# An antibody Fv against a Spirosoma WYL domain-containing protein

Target sequence: MMENSTLQKSLFFTIESAILDQRVIQINVQGAWRTLEPYQLGLSRQGSRKLTLYGYCRDRACVSRTNSRWQFFEIDQISRIELTTYSFLPHVSYSEQADLLHPVFFWVPTSVKACK

Starting Fv: VH: QVQLQQSGAELVRPGTSVKVSCKASGYTSRRNILEWIKQRPGQGLEWIGVIFINSGGANYNEKFRVKATLTADKSSSTAYMQLSSLTSDDSAVYFCARYDFDYWGQGTLVTVSA VL: DIVMTQAAPSVPVTPGESVSISCRSSKSIDPSKLIGNVFWFLQRPGQSPQVLIYRVSERASGVPDRFSGSGSGTAFTLRISRVEAEDVGVYYCMQGDIISGTFGSGTRLEIK

A model of the two together, with the target as the first chain:
Amino acid sequence: MMENSTLQKSLFFTIESAILDQRVIQINVQGAWRTLEPYQLGLSRQGSRKLTLYGYCRDRACVSRTNSRWQFFEIDQISRIELTTYSFLPHVSYSEQADLLHPVFFWVPTSVKACK
Amino acid sequence: QVQLQQSGAELVRPGTSVKVSCKASGYTSRRNILEWIKQRPGQGLEWIGVIFINSGGANYNEKFRVKATLTADKSSSTAYMQLSSLTSDDSAVYFCARYDFDYWGQGTLVTVSA
Amino acid sequence: DIVMTQAAPSVPVTPGESVSISCRSSKSIDPSKLIGNVFWFLQRPGQSPQVLIYRVSERASGVPDRFSGSGSGTAFTLRISRVEAEDVGVYYCMQGDIISGTFGSGTRLEIK
Repeated sequence: MMENSTLQKSLFFTIESAILDQRVIQINVQGAWRTLEPYQLGLSRQGSRKLTLYGYCRDRACVSRTNSRWQFFEIDQISRIELTTYSFLPHVSYSEQADLLHPVFFWVPTSVKACK
Repeated sequence: QVQLQQSGAELVRPGTSVKVSCKASGYTSRRNILEWIKQRPGQGLEWIGVIFINSGGANYNEKFRVKATLTADKSSSTAYMQLSSLTSDDSAVYFCARYDFDYWGQGTLVTVSA
Repeated sequence: DIVMTQAAPSVPVTPGESVSISCRSSKSIDPSKLIGNVFWFLQRPGQSPQVLIYRVSERASGVPDRFSGSGSGTAFTLRISRVEAEDVGVYYCMQGDIISGTFGSGTRLEIK
């Protein structure tokens, strides 16, 4: 079940909260649920500059070009989101480099200086 | 209760820069996201850009990407807009507004006078 | 980039009657998506703009039910029934998605 305009606004701010609170989320993309540690929300550098979520996917079903658990999800492709009660610490392989998304609007807090 | 208080009117010379401010108060939010809008005298509204106060991230209307620089001070919940290389075309009222446009600042008049 | 066009720079109206103000987008807008947010604003003389409608048809808090928005695809309309003197001002449509925005050129509502 999907709420049109309210869902998209709620989706944006649920992602923001999850990033800032370091909460694990579940997202539905093209009918498939993914369990994700969300790290950044910003605009993609490649393609059409779409609002894009960057995160670490915990599921075995995760697929990427680099055979990596680090995934980009365009917000327009996310039909549902659930905030879980689980939290995460930044993964050791996480990079805060700005040229992954440009600009980045939200990113996980870290014990190391956050990049603007 | 929610207020967006903008800095006072500016009278400036061509070729200089000006920095105007918008202080958000009356709410505590991790969604402290402000929009900037230009209105020349007797003319319509133009969207300049958005600033995410808590992260400092910004995005711009391409028309204003070189003209405007958006910054923020998270601790004071204040957004700033610097306009560079001023010309008479930059003479306008500049508004800040919350991202849903439910609250607007009172506007800051910038007059560029040769 | 989306361009929002308000072809009529002004619209005369007799108090108590209804009026429609039109806005067209250069690209089809889907209100179920973030980019599909179409706003209507009123700016009264000497005031900051105020939002009337968001997401094509949703009235903002405190806006009378005589204001209604509609549209789909590339064509959007603000309808004002039983126009009152306080409705005088310039009406703007806008497409926005939090991180971007494009205003129409505005339509002045004039009492004749």

The site combines a helical face carrying F12, F13, E16, L20 and D21 with strand residues L43, L51 and F105 to W107. Binder residues are marked HC (heavy chain) or LC (light chain) and numbered sequentially along each chain; unmarked residues are the target's.

Every structure and effect here comes from computation, not measurement. Each candidate is compared with the parent sequence, the best design so far.

## CDR-H2 and the light-chain loops

Candidate 1 pairs HC G57N with LC L34D. The glycine grazes V104 and F105, and the leucine grazes Q8, L51 and D76. Does the binder become less sticky?

Prediction: Yes, far less sticky. No reliable pose emerges. Aspartate near D76 may be repelled, but either substitution could be responsible.

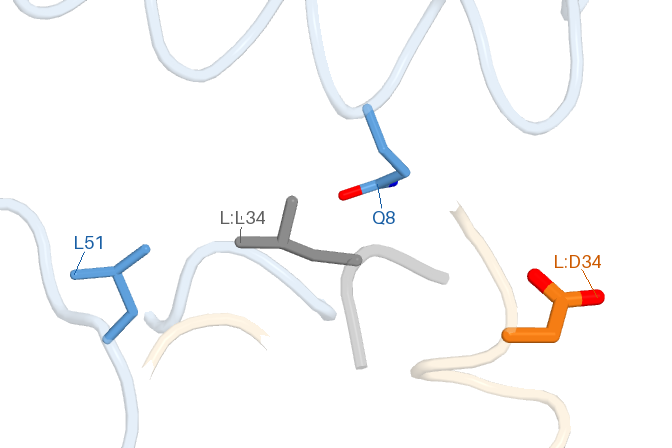
LC L34D is overlaid on the parent's pose near Q8 and L51, with the old side chain gray, the new one orange and target residues blue. Dashes in these pictures mark polar contacts in a single prediction; the text counts only contacts that most of the models share.

Candidate 2 replaces the same loosely touching leucine through LC L34Y. Does this weaken binding?

Prediction: No, it strengthens it, and this becomes the parent sequence. Tyrosine packs against L51 and D76, probably helped by its longer reach. The pose shifts, adding contact between LC Y54 and T6 but breaking the salt bridge from HC D100 to K9.

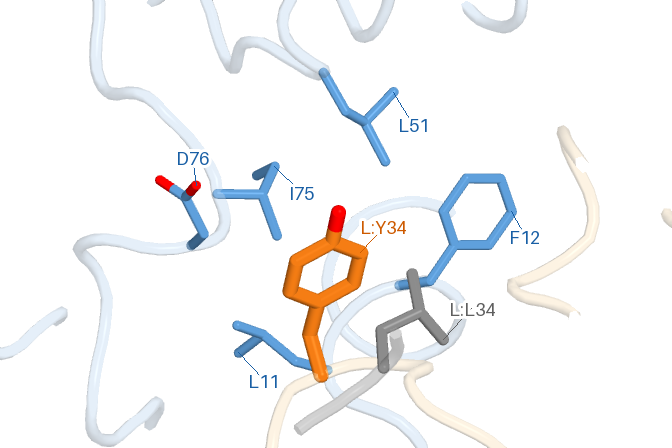
LC L34Y is shown near L51, I75 and D76, with the old binder overlaid on the new pose.

Candidate 3 combines LC S61H, at a position without steady contact, with LC I98W, where isoleucine rests on F12 and F13. Is this a gain, a loss or neutral?

Prediction: A loss. Histidine makes no steady contact either, and tryptophan keeps F13 but leaves F12 as the pose moves. Its ring may be too bulky, though the effects cannot be separated.

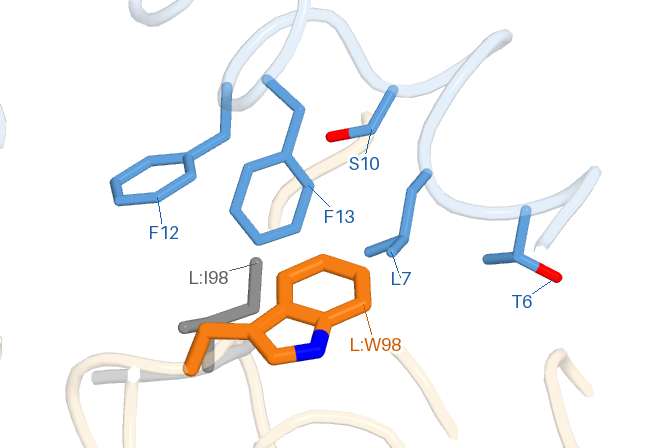
LC I98W is shown beside F12 and F13.

Candidate 4 carries HC S55N. The serine hydrogen-bonds to the F105 backbone and lies against W107. How does binding compare with the parent's?

Prediction: It is far worse. Asparagine keeps the same interactions, so the contacts do not explain the drop.

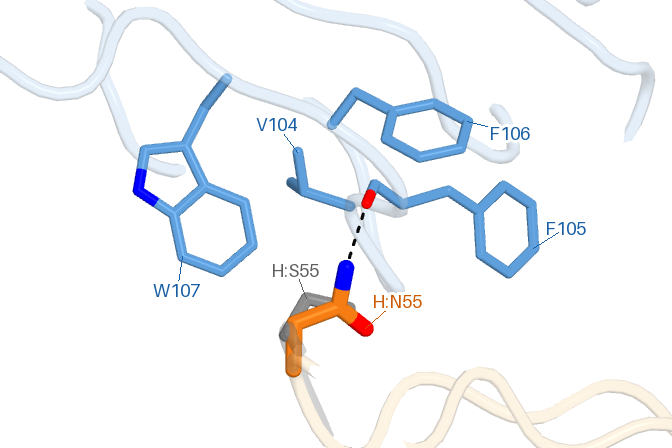
HC S55N is shown with F105 and W107.

## The helical face and the strands

Candidate 5 carries HC R31K. The arginine packs on F13 and E16, forms a salt bridge with E16 and hydrogen-bonds to S17. Would the complex be more or less stable?

Prediction: Less stable. The pose shifts and lysine retains only F13. Charge alone seems insufficient; arginine's broad guanidinium group may fit this surface better.

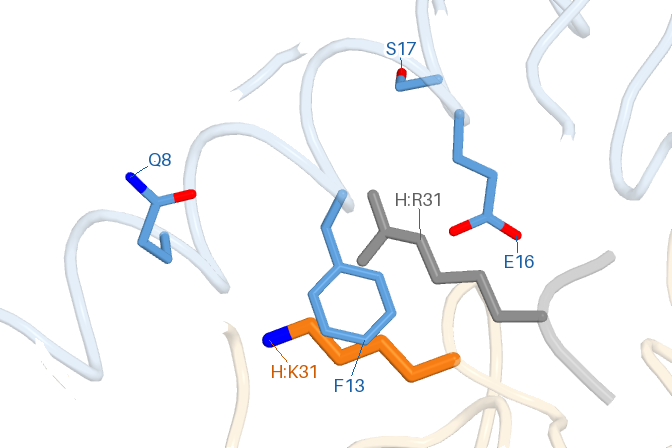
HC R31K is shown with F13, E16 and S17.

Candidate 6 combines HC R30D, HC G57D and LC A60V. The arginine touches L20 and pairs with D21, the glycine skims P103 to F105, and the alanine has no steady partner. Does binding go down?

Prediction: Yes, it drops sharply, leaving no dependable pose. Reversing the charge opposite D21 is a plausible cause, though it is not tested alone.

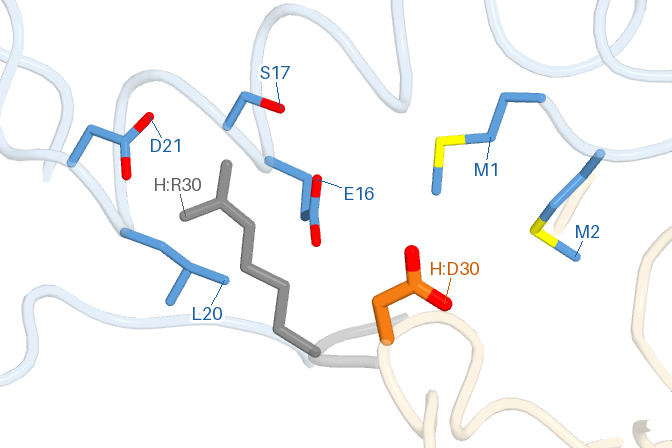
HC R30D is overlaid on the parent's pose near E16, L20 and D21.

Candidate 7 joins HC S55N with HC G57A. The serine contacts the F105 backbone and W107, while the glycine only brushes P103 to F105. Does the binder become less sticky?

Prediction: No, it becomes stickier, and both substitutions enter the parent sequence. Asparagine keeps serine's contacts, and both alanine and HC N59 pack on F105 in a shifted pose, although HC R31 loses its hydrogen bond to S17. Comparison with candidate 4 shows that alanine makes the difference when asparagine is present, perhaps because its methyl fills a small gap.

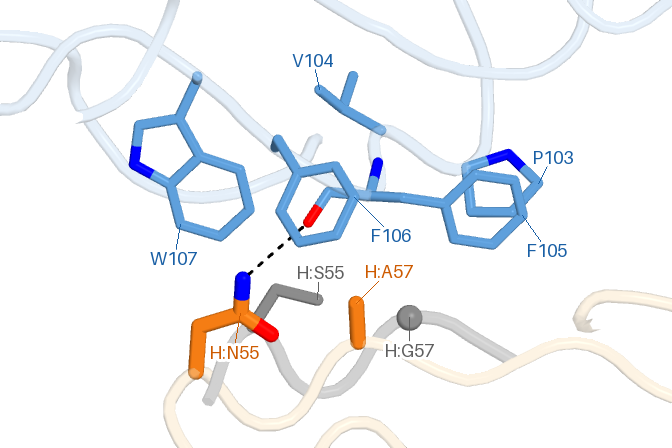
HC S55N and HC G57A are shown along P103 to W107.

Candidate 8 combines LC P31V, LC Y34G and LC I99V. The proline has no steady contact, the tyrosine now rests on L51 and I75, and the isoleucine on F12, L43 and F105. Do these weaken binding?

Prediction: No, they strengthen it, and all three join the parent sequence. LC V31 makes no steady contact, LC G34 grazes L7 and S10, and LC V99 trades L43 for L51. As the pose shifts, LC K33 hydrogen-bonds to the I78 backbone and LC I35 reaches L11. A more flexible CDR-L1 may settle closer, but no single substitution can be credited.

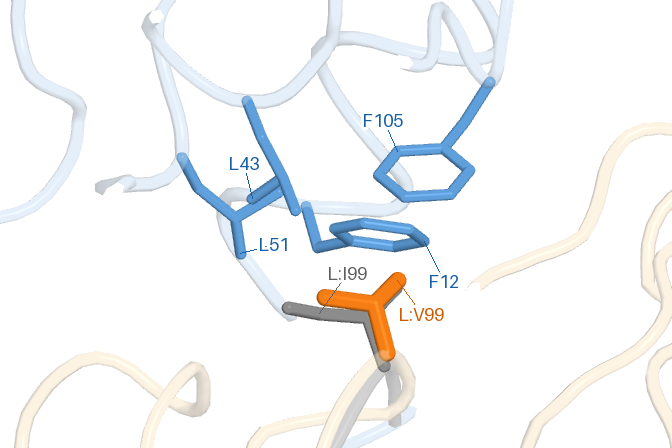
LC I99V is shown among F12, L43, L51 and F105.

## Around F12, F13 and F105

Candidate 9 pairs HC R31K with LC V99P. The arginine now packs only on F13, and the valine on F12, L51 and F105. Gain, loss or neutral?

Prediction: A large loss, with no credible pose. Lysine has already fared poorly alone, and proline may distort CDR-L3.

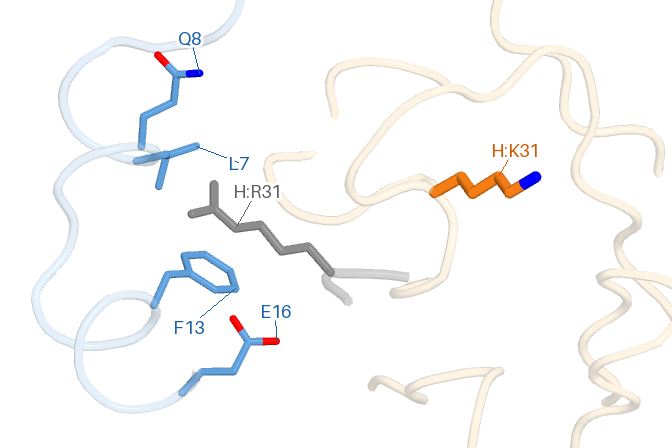
HC R31K is overlaid on the parent's pose near F13 and E16.

Candidate 10 combines HC I33L, HC D100I and LC I98A. The original residues touch F13, L7, and the F12/F13 pair, respectively. How does binding compare with the parent's?

Prediction: It is much worse, and the pose is uncertain. Reshaping one side chain and shortening another may loosen the fit around F13, though losing the aspartate could also matter.

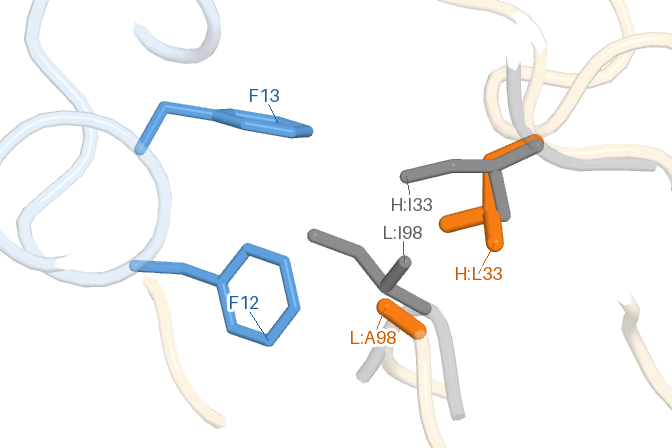
HC I33L and LC I98A are overlaid on the parent's pose beside F12 and F13.

Candidate 11 pairs HC N59G with HC Y103F. The asparagine hydrogen-bonds to R49 and packs on P103 and F105; the tyrosine has no steady contact. Would the complex be more or less stable?

Prediction: Less stable. Glycine merely brushes F105, phenylalanine grazes M2, and HC R30 loses its salt bridge to D21. Removing asparagine's interactions is the likelier cause.

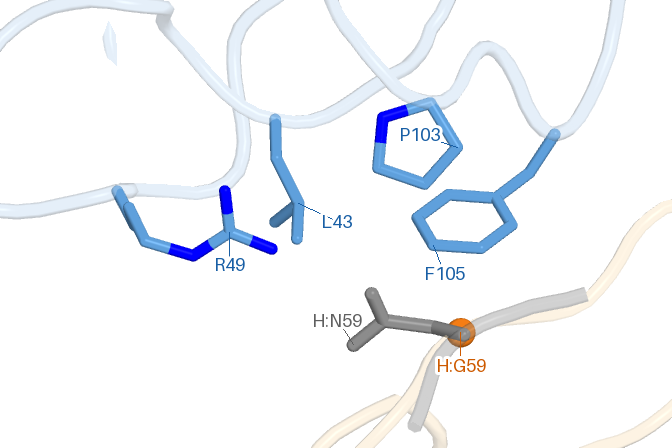
HC N59G is shown with R49, P103 and F105.

Candidate 12 pairs HC N59R with LC V99M, replacing the partner of R49 and the valine against F12, L51 and F105. Does binding go down?

Prediction: Yes, steeply, and no trustworthy pose remains. Arginine may repel R49, or methionine may crowd the valine's niche.

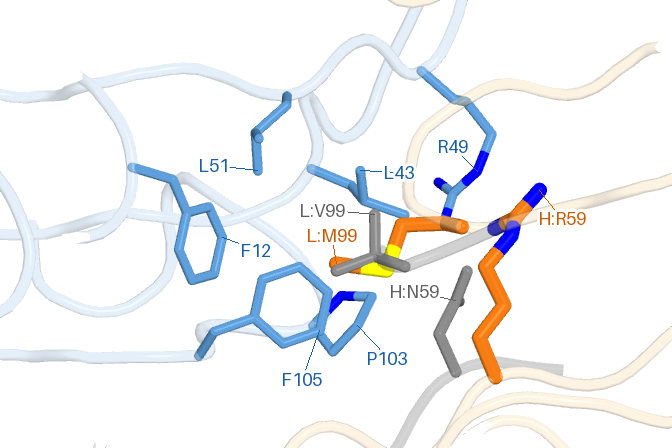
LC V99M and HC N59R are shown near F12, R49, L51 and F105.

## CDR-H3 and neighboring loops

Candidate 13 carries HC Y99K, where tyrosine lies against F13. Does the binder become less sticky?

Prediction: Yes, far less, with no convincing pose. A flexible, charged side chain probably substitutes poorly for a ring against this hydrophobic surface.

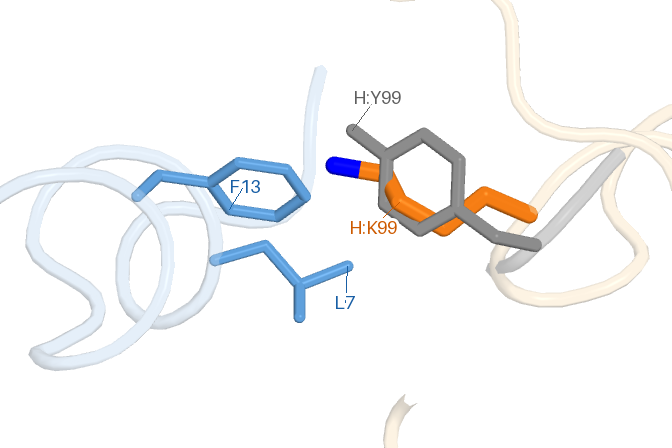
HC Y99K is overlaid on the parent's pose near L7 and F13.

Candidate 14 combines HC A57I, LC R55S and LC V99Q. The alanine touches F105, the arginine T6, and the valine F12, L51 and F105. Do these weaken binding?

Prediction: Yes, greatly, and the pose is unresolved. Crowding at F105, lost T6 contact or a polar amide among hydrophobic residues could each contribute.

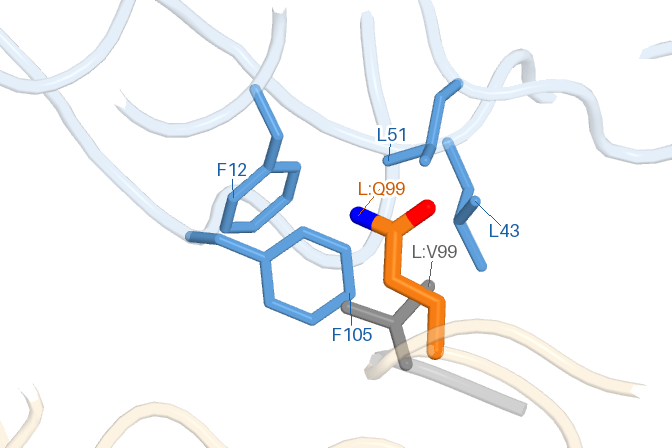
LC V99Q is overlaid on the parent's pose among F12, L43, L51 and F105.

Candidate 15 carries HC R31Y, replacing the arginine on F13. Gain, loss or neutral?

Prediction: A loss. Tyrosine packs on both F13 and E16, so the contacts alone do not explain it. Positive charge near E16 may help, although lysine's result suggests shape matters too.

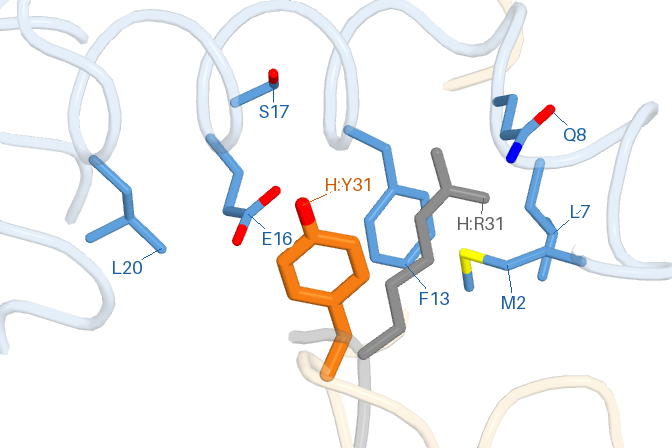
HC R31Y is shown with F13, E16 and S17.

Candidate 16 pairs HC Y99F with LC I98L. The tyrosine touches F13, and the isoleucine both F12 and F13. How does binding compare with the parent's?

Prediction: It is far worse. Phenylalanine keeps F13, but leucine holds only F12. HC D100 also leaves L7, and LC K33 loses its bond to I78. Altered branching or the missing hydroxyl may upset a close fit.

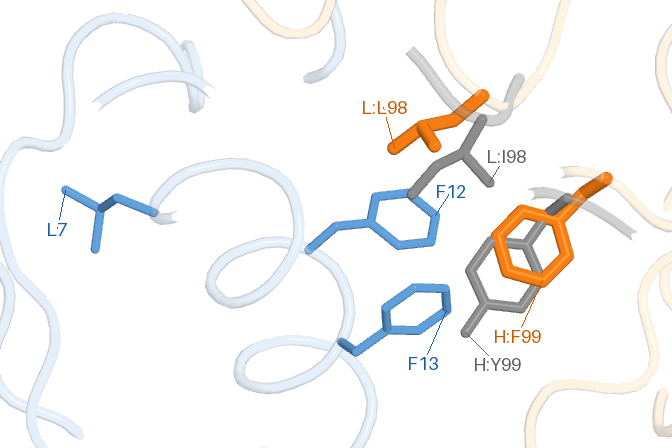
LC I98L and HC Y99F are shown with L7, F12 and F13.

## The interface as a whole

Candidate 8 is the best design, with a confidently modelled interface and far better predicted binding than the start. It carries HC S55N, HC G57A, LC P31V, LC L34G and LC I99V.

Final Fv: VH: QVQLQQSGAELVRPGTSVKVSCKASGYTSRRNILEWIKQRPGQGLEWIGVIFINNGAANYNEKFRVKATLTADKSSSTAYMQLSSLTSDDSAVYFCARYDFDYWGQGTLVTVSA VL: DIVMTQAAPSVPVTPGESVSISCRSSKSIDVSKGIGNVFWFLQRPGQSPQVLIYRVSERASGVPDRFSGSGSGTAFTLRISRVEAEDVGVYYCMQGDIVSGTFGSGTRLEIK

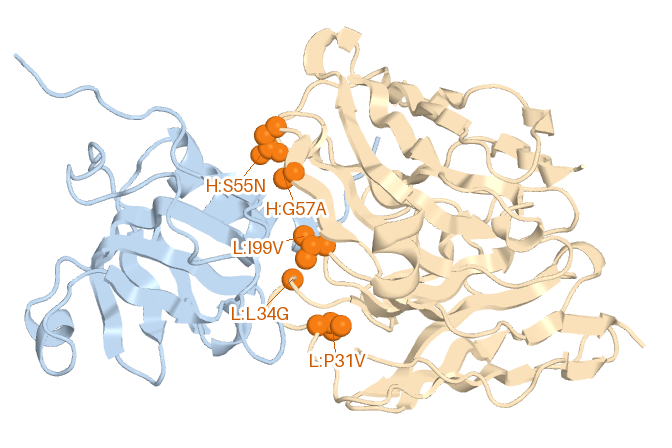
The final complex shows the target in pale blue, the binder in pale orange and side chains that differ from the start as orange spheres.

The predictions favor close hydrophobic packing around F12, F13 and F105, supplied by HC I33, HC F52, HC Y99, LC I98 and LC V99. Beside F105, they favor small HC A57, with HC N55 bonding to the target backbone; that asparagine is tolerated only alongside the alanine.

At the margins, they favor HC R30 opposite D21, arginine at HC 31, and neutral, polar HC N59 facing R49. At LC 34, tyrosine helps in one setting, while glycine belongs to the favored loop, in which LC K33 bonds to the D76 and I78 backbones.

They disfavor lysine at HC 99 and, on evidence from combined substitutions, like charges facing D21, D76 or R49, anything tried that is larger than alanine at HC 57, and reshaping LC I98 or LC V99.